Designing an antibody against the ubiquitin-like protein FUBI

How can an antibody hold a surface that mixes acidic and basic side chains, a small hydrophobic patch and a flexible tail ending in glycines? That is the problem posed by this site on FUBI, a ubiquitin-like protein from amniotes. Charged groups need partners to make up for the water they lose, nonpolar groups need a close fit, and glycine offers only its backbone.

The target sequence is: MQLFVRAQELHTLEVTGQETVAQIKAHVASLEGIAPEDQVVLLAGSPLEDEATLGQCGVEALTTLEVAGRMLGG

The starting antibody Fv is: VH: QVQLQQSGPELVKPGASVKMSCKASGYTFVIYMMGWVKQRTGQGLEWIGEILPYNGRTYYNEKFKDKATLTADKSSNTAYMQLSSLTSEDSAVYFCARASWDLGGFYSYWGQGTTVTVSS VL: DIELTQSPASLSASVGETVTITCRASGNINNNLAWYQQKQGKSPQLLVYKASNLADGVPSRFSGSGSGTQYSLKINSLQPEDFGSYYCQHKDGSLPSTFGGGTKLEIK

In silico complex, binder last:
Amino acid sequence: MQLFVRAQELHTLEVTGQETVAQIKAHVASLEGIAPEDQVVLLAGSPLEDEATLGQCGVEALTTLEVAGRMLGG
Amino acid sequence: QVQLQQSGPELVKPGASVKMSCKASGYTFVIYMMGWVKQRTGQGLEWIGEILPYNGRTYYNEKFKDKATLTADKSSNTAYMQLSSLTSEDSAVYFCARASWDLGGFYSYWGQGTTVTVSS
Amino acid sequence: DIELTQSPASLSASVGETVTITCRASGNINNNLAWYQQKQGKSPQLLVYKASNLADGVPSRFSGSGSGTQYSLKINSLQPEDFGSYYCQHKDGSLPSTFGGGTKLEIK
Repeated sequence: MQLFVRAQELHTLEVTGQETVAQIKAHVASLEGIAPEDQVVLLAGSPLEDEATLGQCGVEALTTLEVAGRMLGG
Repeated sequence: QVQLQQSGPELVKPGASVKMSCKASGYTFVIYMMGWVKQRTGQGLEWIGEILPYNGRTYYNEKFKDKATLTADKSSNTAYMQLSSLTSEDSAVYFCARASWDLGGFYSYWGQGTTVTVSS
Repeated sequence: DIELTQSPASLSASVGETVTITCRASGNINNNLAWYQQKQGKSPQLLVYKASNLADGVPSRFSGSGSGTQYSLKINSLQPEDFGSYYCQHKDGSLPSTFGGGTKLEIK
């Protein structure tokens, strides 16, 4: 299923729902250079825990996750 | 509405330590960086560092890494800064400020400041 | 580390005049610059973020511009409440943040 992740840019990811939030942070780190420890992944404004899977968080197809925390500049 | 309420003024002796607080309300405390800024009387602003309350991760200006210690208590929505080995150079107003990641990480909300006076 | 040089250090102007304050960075900061206003005895307030975006509630007579190493804050039709100090700030997640030395704006 497709998932959207809004950090500094909007990214589209293909996921199964078994990925952990930590794995999403690692992927965002590879795309934007934001260290995983500087990221807070949000679902509808609520922070998600690193150990939780996307399925455990209730993430559905075409959901947009937001990344907050310490953002890099340009 | 976002508010940052800082602890009251401190009069302390050289060589002592002081710990000041910044209590946040009106937003989700853990998801925004909290910055700390020094201003000596009649002088400009100096960046001390930042903390992410979500996991306690800190970033320091090298000038202050042995002077200041930043912590956060998620249960009370309060950030803290401790200053150690105080000298007259540490006499200043200290501000906390919330970084807004949606505004480029710049400080959109500020506390009222805590005045520290170091005197013999 | 990035150093910010603000100029002028102080400026006097009359109500209704247009003033410009500059901030020069020691290296390219890619528009990662903010402007703050601080009135005597008060906390700083954000005016401009990312070089040119006005913060909420800031009057449109304020504008930011610049790129690379050269940035400016312009105040059109100066008002009595604009008296105070102005600071630029560089903030990039990979470098320590820095402030400029400040500009004191006095109303004649």

Every structure and every change in binding here comes from calculation, not experiment. Residues are numbered sequentially along each chain. Antibody residues are marked heavy-chain or light-chain, and their binding loops are called H1 to H3 and L1 to L3. Each mutant is built on the running best and compared with it.

What happens when heavy-chain p.Thr28Asn/p.Ala99Met (H1, H3) joins light-chain p.Gly93Ser (L3)?

Result: Predicted affinity is far lower, and the mutant cannot be placed reliably on the target. Neither heavy-chain residue has a steady contact to lose, whereas light-chain Gly93 hydrogen-bonds through its backbone to the target's Arg70. Serine might disturb that loop, but the three substitutions cannot be judged separately.

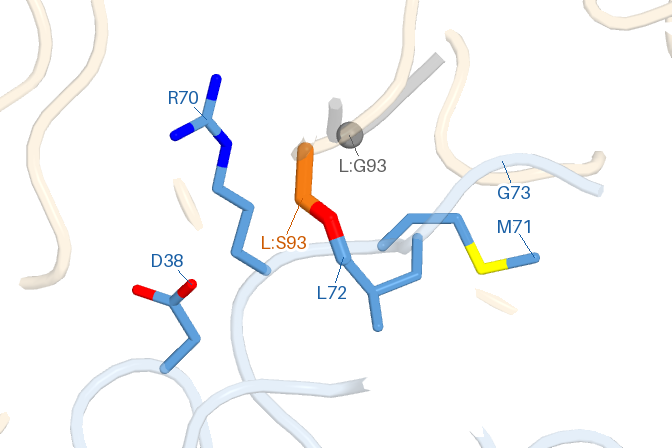
Light-chain p.Gly93Ser beside target Arg70 and Leu72, with the old side chain gray, the new one orange and target residues blue. In every panel, a dashed line is a polar contact in that particular model; only those that persist from model to model count as bonds in the text.

How does heavy-chain p.Val30Ile/p.Tyr59Lys (H1, H2) fare with light-chain p.Asn32Leu (L1)?

Result: It comes out far behind in the prediction, with no trustworthy pose. In the running best, heavy-chain Val30 only grazes target Pro47, but heavy-chain Tyr59 packs against and hydrogen-bonds to target Asp38 and Arg70. Light-chain Asn32 lies against target Gly73 and bonds to the Gly74 backbone. Lysine lacks the ring and leucine the polar amide, so either loss could matter.

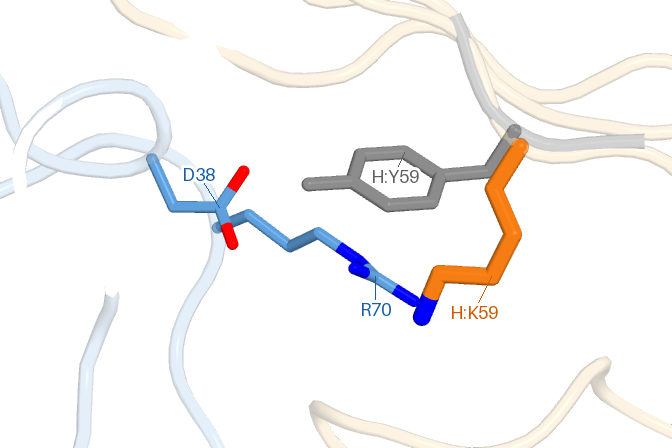
Heavy-chain p.Tyr59Lys, laid onto the earlier pose, near target Asp38 and Arg70.

What about heavy-chain p.Arg57Lys/p.Trp101Ile (H2, H3) with light-chain p.Asn32His (L1)?

Result: This is predicted to diminish binding greatly, and the pose is uncertain. Heavy-chain Arg57 forms salt bridges with target Glu37 and Asp38, and heavy-chain Trp101 covers target Ala68 and Met71. Lysine keeps the charge without arginine's broad bonding group, isoleucine offers less surface, and histidine may not reproduce light-chain Asn32's bond to the tail.

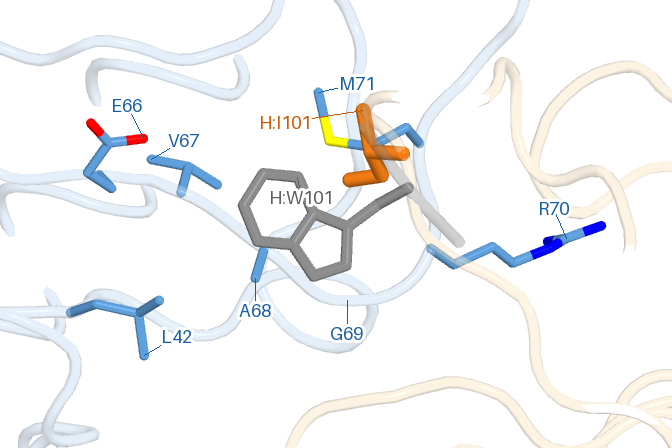
Heavy-chain p.Trp101Ile, laid onto the earlier pose, near target Ala68 and Met71.

How does the antibody respond to heavy-chain p.Val30Phe (H1) and light-chain p.Asn30Asp (L1)?

Result: The pair is predicted to be very harmful, and no dependable complex emerges. Heavy-chain Val30 merely brushes target Pro47 and light-chain Asn30 has no steady partner, so the old contacts do not explain this.

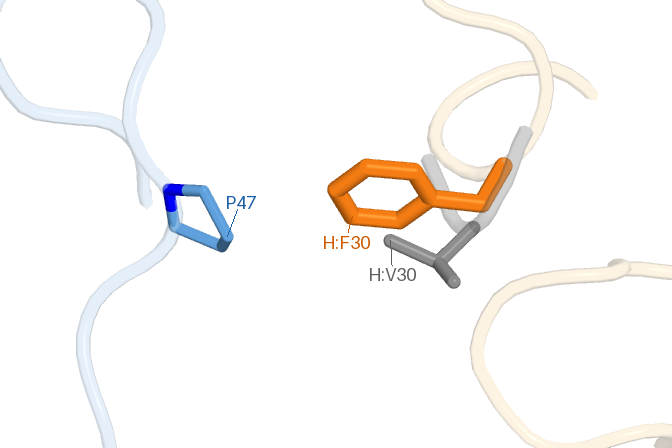
Heavy-chain p.Val30Phe beside target Pro47.

What follows from heavy-chain p.Tyr59Asn (H2) with light-chain p.Gly93Gln (L3)?

Result: Predicted affinity is much lower, with no reliable pose. Both original residues hydrogen-bond to target Arg70. Asparagine probably lacks tyrosine's reach to it and to Asp38, while glutamine adds bulk where there was no side chain.

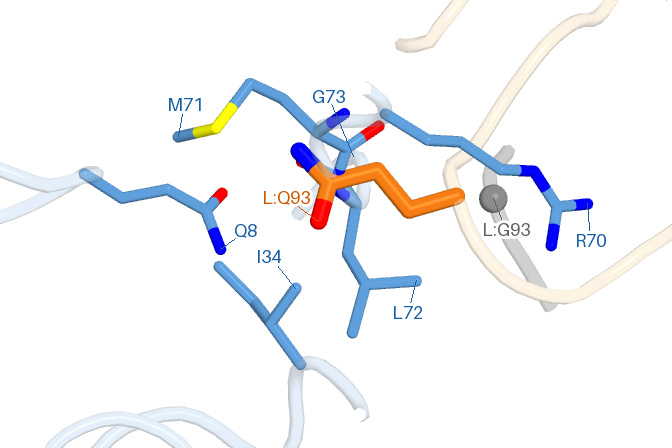
Light-chain p.Gly93Gln, laid onto the earlier pose, near target Arg70 and Leu72.

What does heavy-chain p.Tyr54Val (H2) do alone?

Result: It is predicted to diminish binding sharply, leaving the pose in doubt. Tyrosine packs on target Val40 and hydrogen-bonds to Lys25 and the Leu48 backbone. This substitution alone accounts for the loss, probably because valine is too short and has no hydroxyl.

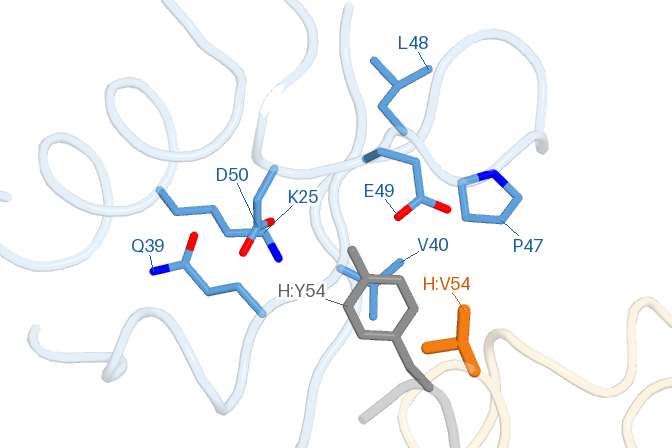
Heavy-chain p.Tyr54Val among target Lys25, Val40 and Leu48.

Where does heavy-chain p.Thr28Gln/p.Trp101Tyr (H1, H3) with light-chain p.Lys91Leu (L3) lead?

Result: This mutant comes out far ahead in the prediction and becomes the running best. Two positions without steady contacts acquire them: heavy-chain Gln28 hydrogen-bonds to the backbone of target Gly45, and light-chain Leu91 packs on target Leu72, a natural nonpolar pairing. Heavy-chain Tyr101 keeps tryptophan's packing on target Ala68 and Met71. Heavy-chain Tyr59 and light-chain Gly93 lose their hydrogen bonds to target Arg70, but the gains seem to outweigh this. No single substitution can take the credit.

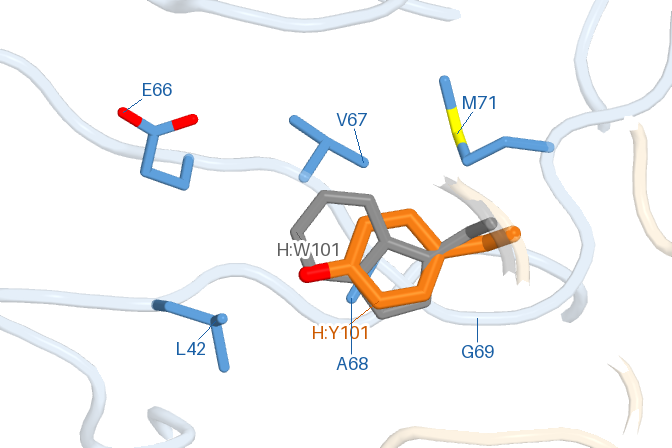
Heavy-chain p.Trp101Tyr beside target Glu66, Ala68 and Met71.

On this new background, what comes of heavy-chain p.Tyr59Phe (H2) and light-chain p.Leu91Trp (L3)?

Result: Together they are predicted to be very harmful, and the complex is poorly defined. Phenylalanine lacks the hydroxyl with which heavy-chain Tyr59 bonds to target Asp38. Tryptophan may also be too large where leucine meets target Leu72.

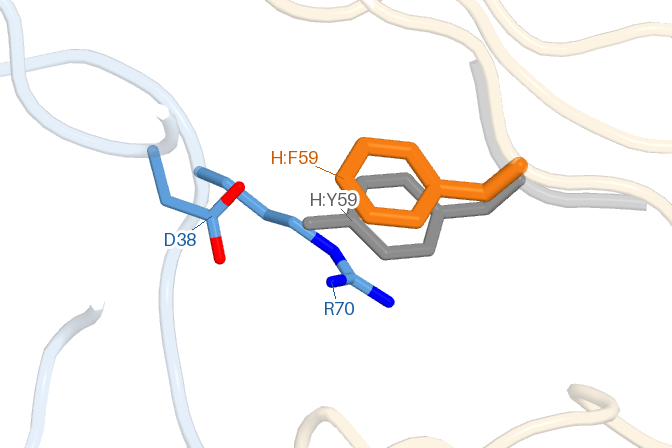
Heavy-chain p.Tyr59Phe near target Asp38 and Arg70.

What is the effect of heavy-chain p.Met33Thr/p.Asp102Asn (H1, H3)?

Result: The pair is predicted to boost binding and is carried forward as the running best. Methionine packs on target Arg70, whereas threonine only skims it and Gly69, and heavy-chain Leu52 now packs on that glycine. Heavy-chain position 102 has no steady contact before or after. A smaller side chain may let the surfaces settle together, or removing a charge may help; the contacts leave this open.

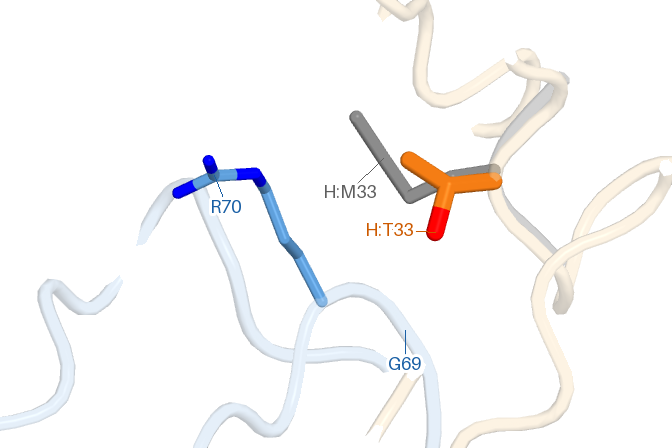
Heavy-chain p.Met33Thr beside target Gly69 and Arg70.

How does heavy-chain p.Val30Leu/p.Arg57Tyr/p.Tyr101Ser (H1, H2, H3) compare?

Result: Predicted affinity is far lower, and no convincing pose is found. Heavy-chain Val30 is marginal, but tyrosine cannot replace the salt bridge from heavy-chain Arg57 to target Glu37. Heavy-chain Tyr101 by now hydrogen-bonds to target Glu66 while packing on Glu66, Ala68 and Met71, a span probably beyond serine.

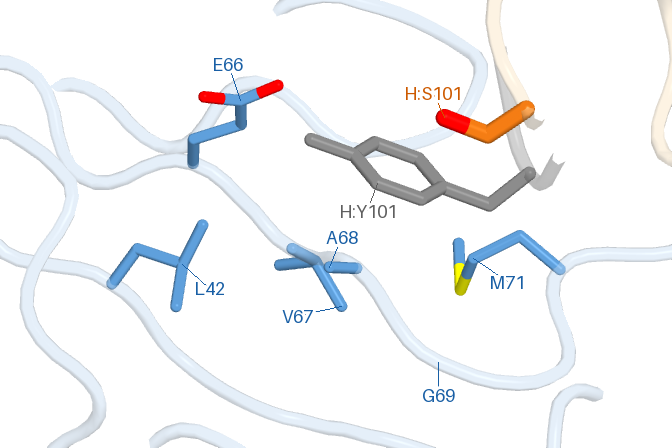
Heavy-chain p.Tyr101Ser, laid onto the earlier pose, near target Glu66, Ala68 and Met71.

What if heavy-chain p.Gly105Arg (H3) accompanies light-chain p.Gly93Lys (L3)?

Result: The mutant comes out far behind in the prediction. Both glycines touch the target's tail only lightly, and their replacements make more contacts. Heavy-chain Arg105 packs on target Arg70 and Leu72 and bonds to the Arg70 backbone. Light-chain Lys93 packs on target Ile34 and Leu72 and hydrogen-bonds to Arg70 and the Glu32 backbone. However, the new arginine puts positive charge beside target Arg70, and heavy-chain Tyr101 loses target Met71. Repulsion and displaced packing may outweigh the additions.

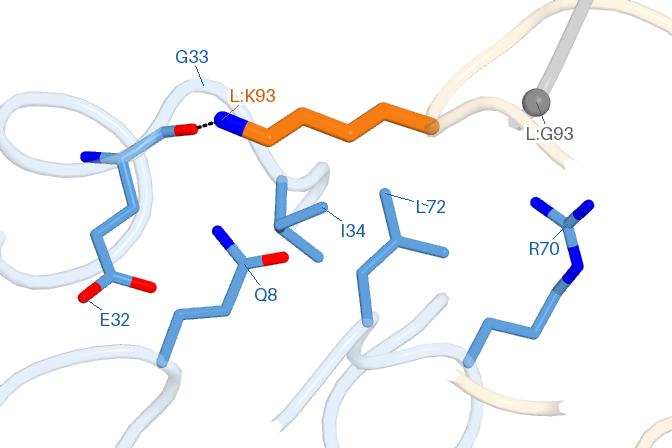
Light-chain p.Gly93Lys among target Glu32, Ile34, Arg70 and Leu72.

What does heavy-chain p.Arg57Leu/p.Tyr59Thr, both in H2, bring?

Result: It is predicted to diminish binding severely, and its placement is unreliable. Leucine cannot form arginine's salt bridge with target Glu37. Threonine has a hydroxyl, but is probably too short to bond to Asp38 and pack on Arg70 as tyrosine does.

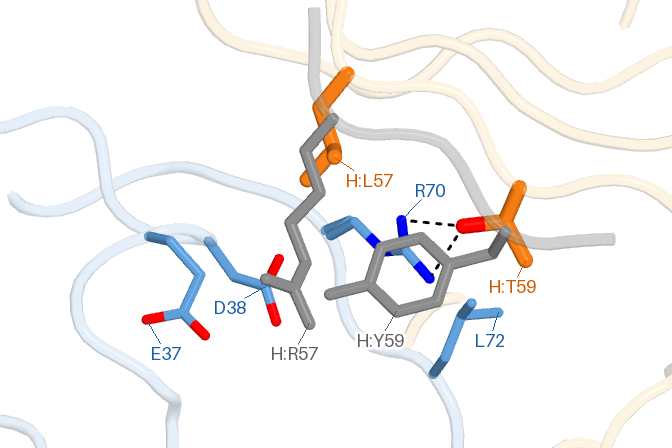
Heavy-chain p.Arg57Leu/p.Tyr59Thr near target Glu37, Asp38 and Arg70.

How about heavy-chain p.Gln28Ser/p.Thr33Gln (H1) together with heavy-chain p.Gly104Trp (H3)?

Result: These are predicted to be very harmful, with no credible pose. Serine may fall short of target Gly45, which heavy-chain Gln28 reaches. The other substitutions add bulk where contact is light, beside target Gly69 and Arg70 for heavy-chain Thr33 and beside Met71 and Leu72 for heavy-chain Gly104, so crowding is also possible.

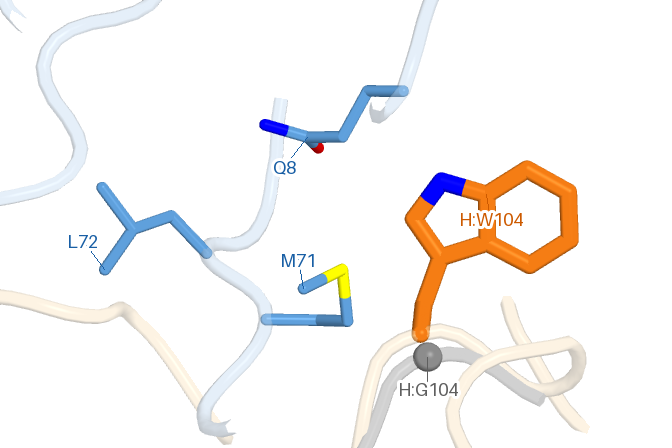
Heavy-chain p.Gly104Trp near target Met71 and Leu72.

What happens with heavy-chain p.Glu50Met/p.Tyr59Phe (H2) and light-chain p.Asn30Tyr (L1)?

Result: Predicted affinity is much lower, and the binding mode is unresolved. Heavy-chain Glu50 forms a salt bridge with target Arg70 in the running best, which neutral methionine cannot do. Phenylalanine again removes the hydroxyl serving target Asp38. Light-chain Asn30 only grazes target Gly74, so its role is less clear.

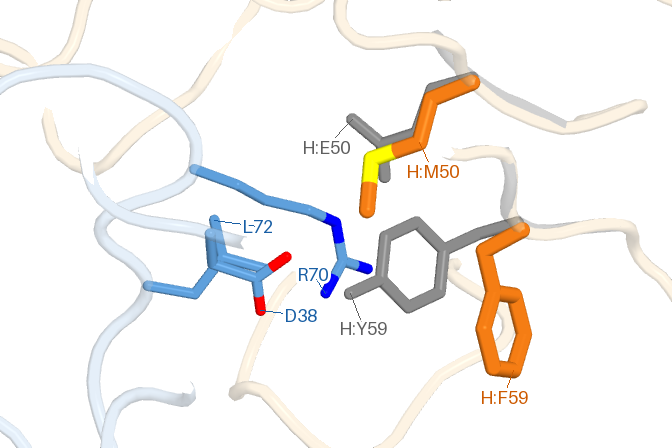
Heavy-chain p.Glu50Met/p.Tyr59Phe, laid onto the earlier pose, near target Asp38 and Arg70.

What does heavy-chain p.Ala99Gly (H3) do by itself?

Result: It is predicted to be helpful, and the mutant becomes the running best. Neither alanine nor glycine has steady contact with the target. Yet light-chain Asn30 gains a hydrogen bond to the backbone of target Gly74, and light-chain Gly93 gains a backbone-to-backbone bond with target Gly73. The effect appears indirect: removing a methyl group may let the loops adjust around the tail.

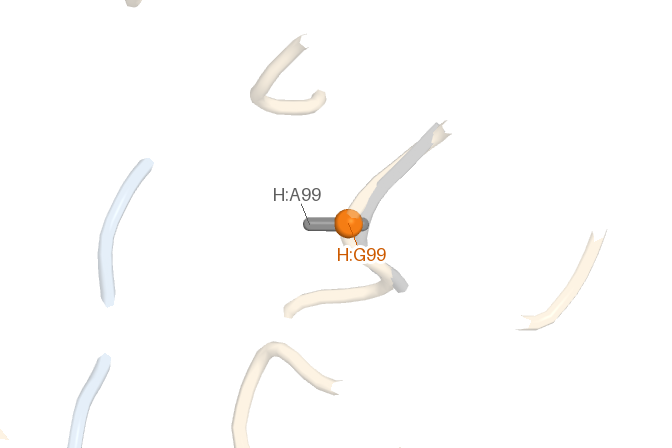
Heavy-chain p.Ala99Gly, with no target residue close enough to be drawn.

How does heavy-chain p.Thr33Trp/p.Tyr101Trp (H1, H3) fare alongside light-chain p.Asp92Tyr (L3)?

Result: It comes out far behind in the prediction. Heavy-chain Trp33 adds target Asp38 to threonine's packing on Arg70, but heavy-chain Trp101 keeps only target Ala68, losing Glu66 and Met71. Light-chain Tyr92 gives up aspartate's faint contacts with the tail. Despite a few gains elsewhere, heavy-chain Ile31 loses its packing on target Ala68 and its backbone bond with Gly69, and heavy-chain Leu52 loses target Asp38. The large rings may push the interface out of register.

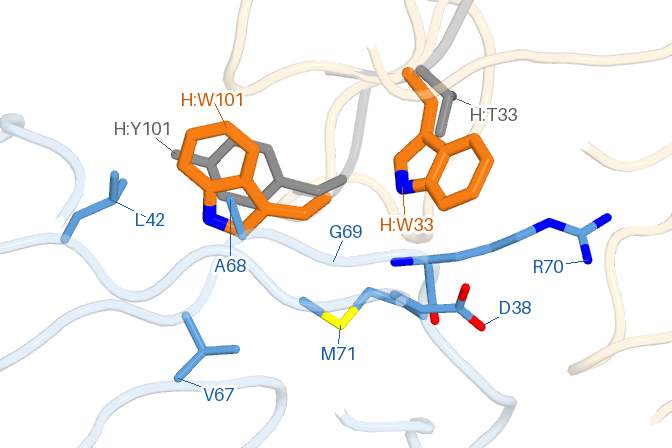
Heavy-chain p.Thr33Trp/p.Tyr101Trp near target Asp38, Ala68, Arg70 and Met71.

The best design overall carries heavy-chain p.Thr28Gln/p.Met33Thr/p.Ala99Gly/p.Trp101Tyr/p.Asp102Asn and light-chain p.Lys91Leu. Its predicted affinity is far higher than that of the starting antibody, and its interface is modelled with confidence.

Its sequence is: VH: QVQLQQSGPELVKPGASVKMSCKASGYQFVIYTMGWVKQRTGQGLEWIGEILPYNGRTYYNEKFKDKATLTADKSSNTAYMQLSSLTSEDSAVYFCARGSYNLGGFYSYWGQGTTVTVSS VL: DIELTQSPASLSASVGETVTITCRASGNINNNLAWYQQKQGKSPQLLVYKASNLADGVPSRFSGSGSGTQYSLKINSLQPEDFGSYYCQHLDGSLPSTFGGGTKLEIK

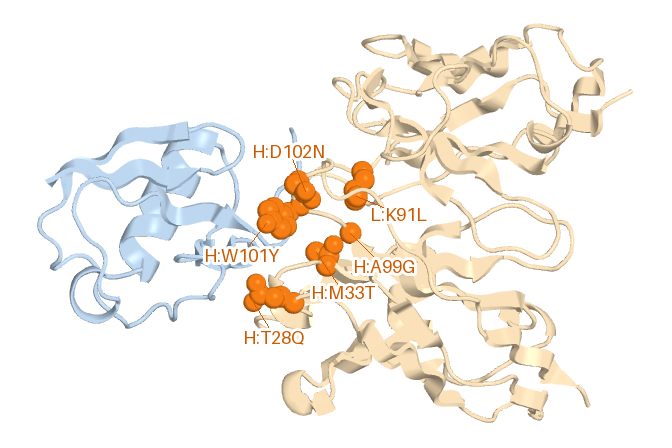
The whole final complex, with the target pale blue, the antibody pale orange and side chains that differ from the start as orange spheres.

What, then, does FUBI want from a binder? For its charged residues, the predictions favor matched partners: heavy-chain Arg57 for Glu37, heavy-chain Glu50 for Arg70, and heavy-chain tyrosines at 54, 59 and 101, which combine ring packing with hydrogen bonds to Lys25, Asp38 and Glu66 respectively. For its nonpolar surface they favor medium-sized aliphatic side chains: heavy-chain Ile31 on Val40, Leu42 and Ala68, heavy-chain Leu52 on Val40, and light-chain Leu91 on Leu72. Exposed target backbone is met by the amides of heavy-chain Gln28, heavy-chain Asn55 and light-chain Asn30, and by the backbones of heavy-chain Ile31 and light-chain Gly93.

The predictions also favor small residues at heavy-chain 33 and 99 and light-chain 93. They argue against shortening those tyrosines or removing their hydroxyls, breaking the salt bridges, placing positive charge near target Arg70, and crowding the tail. Only heavy-chain positions 54 and 99 are tested alone, so the other preferences remain inferences from combined substitutions.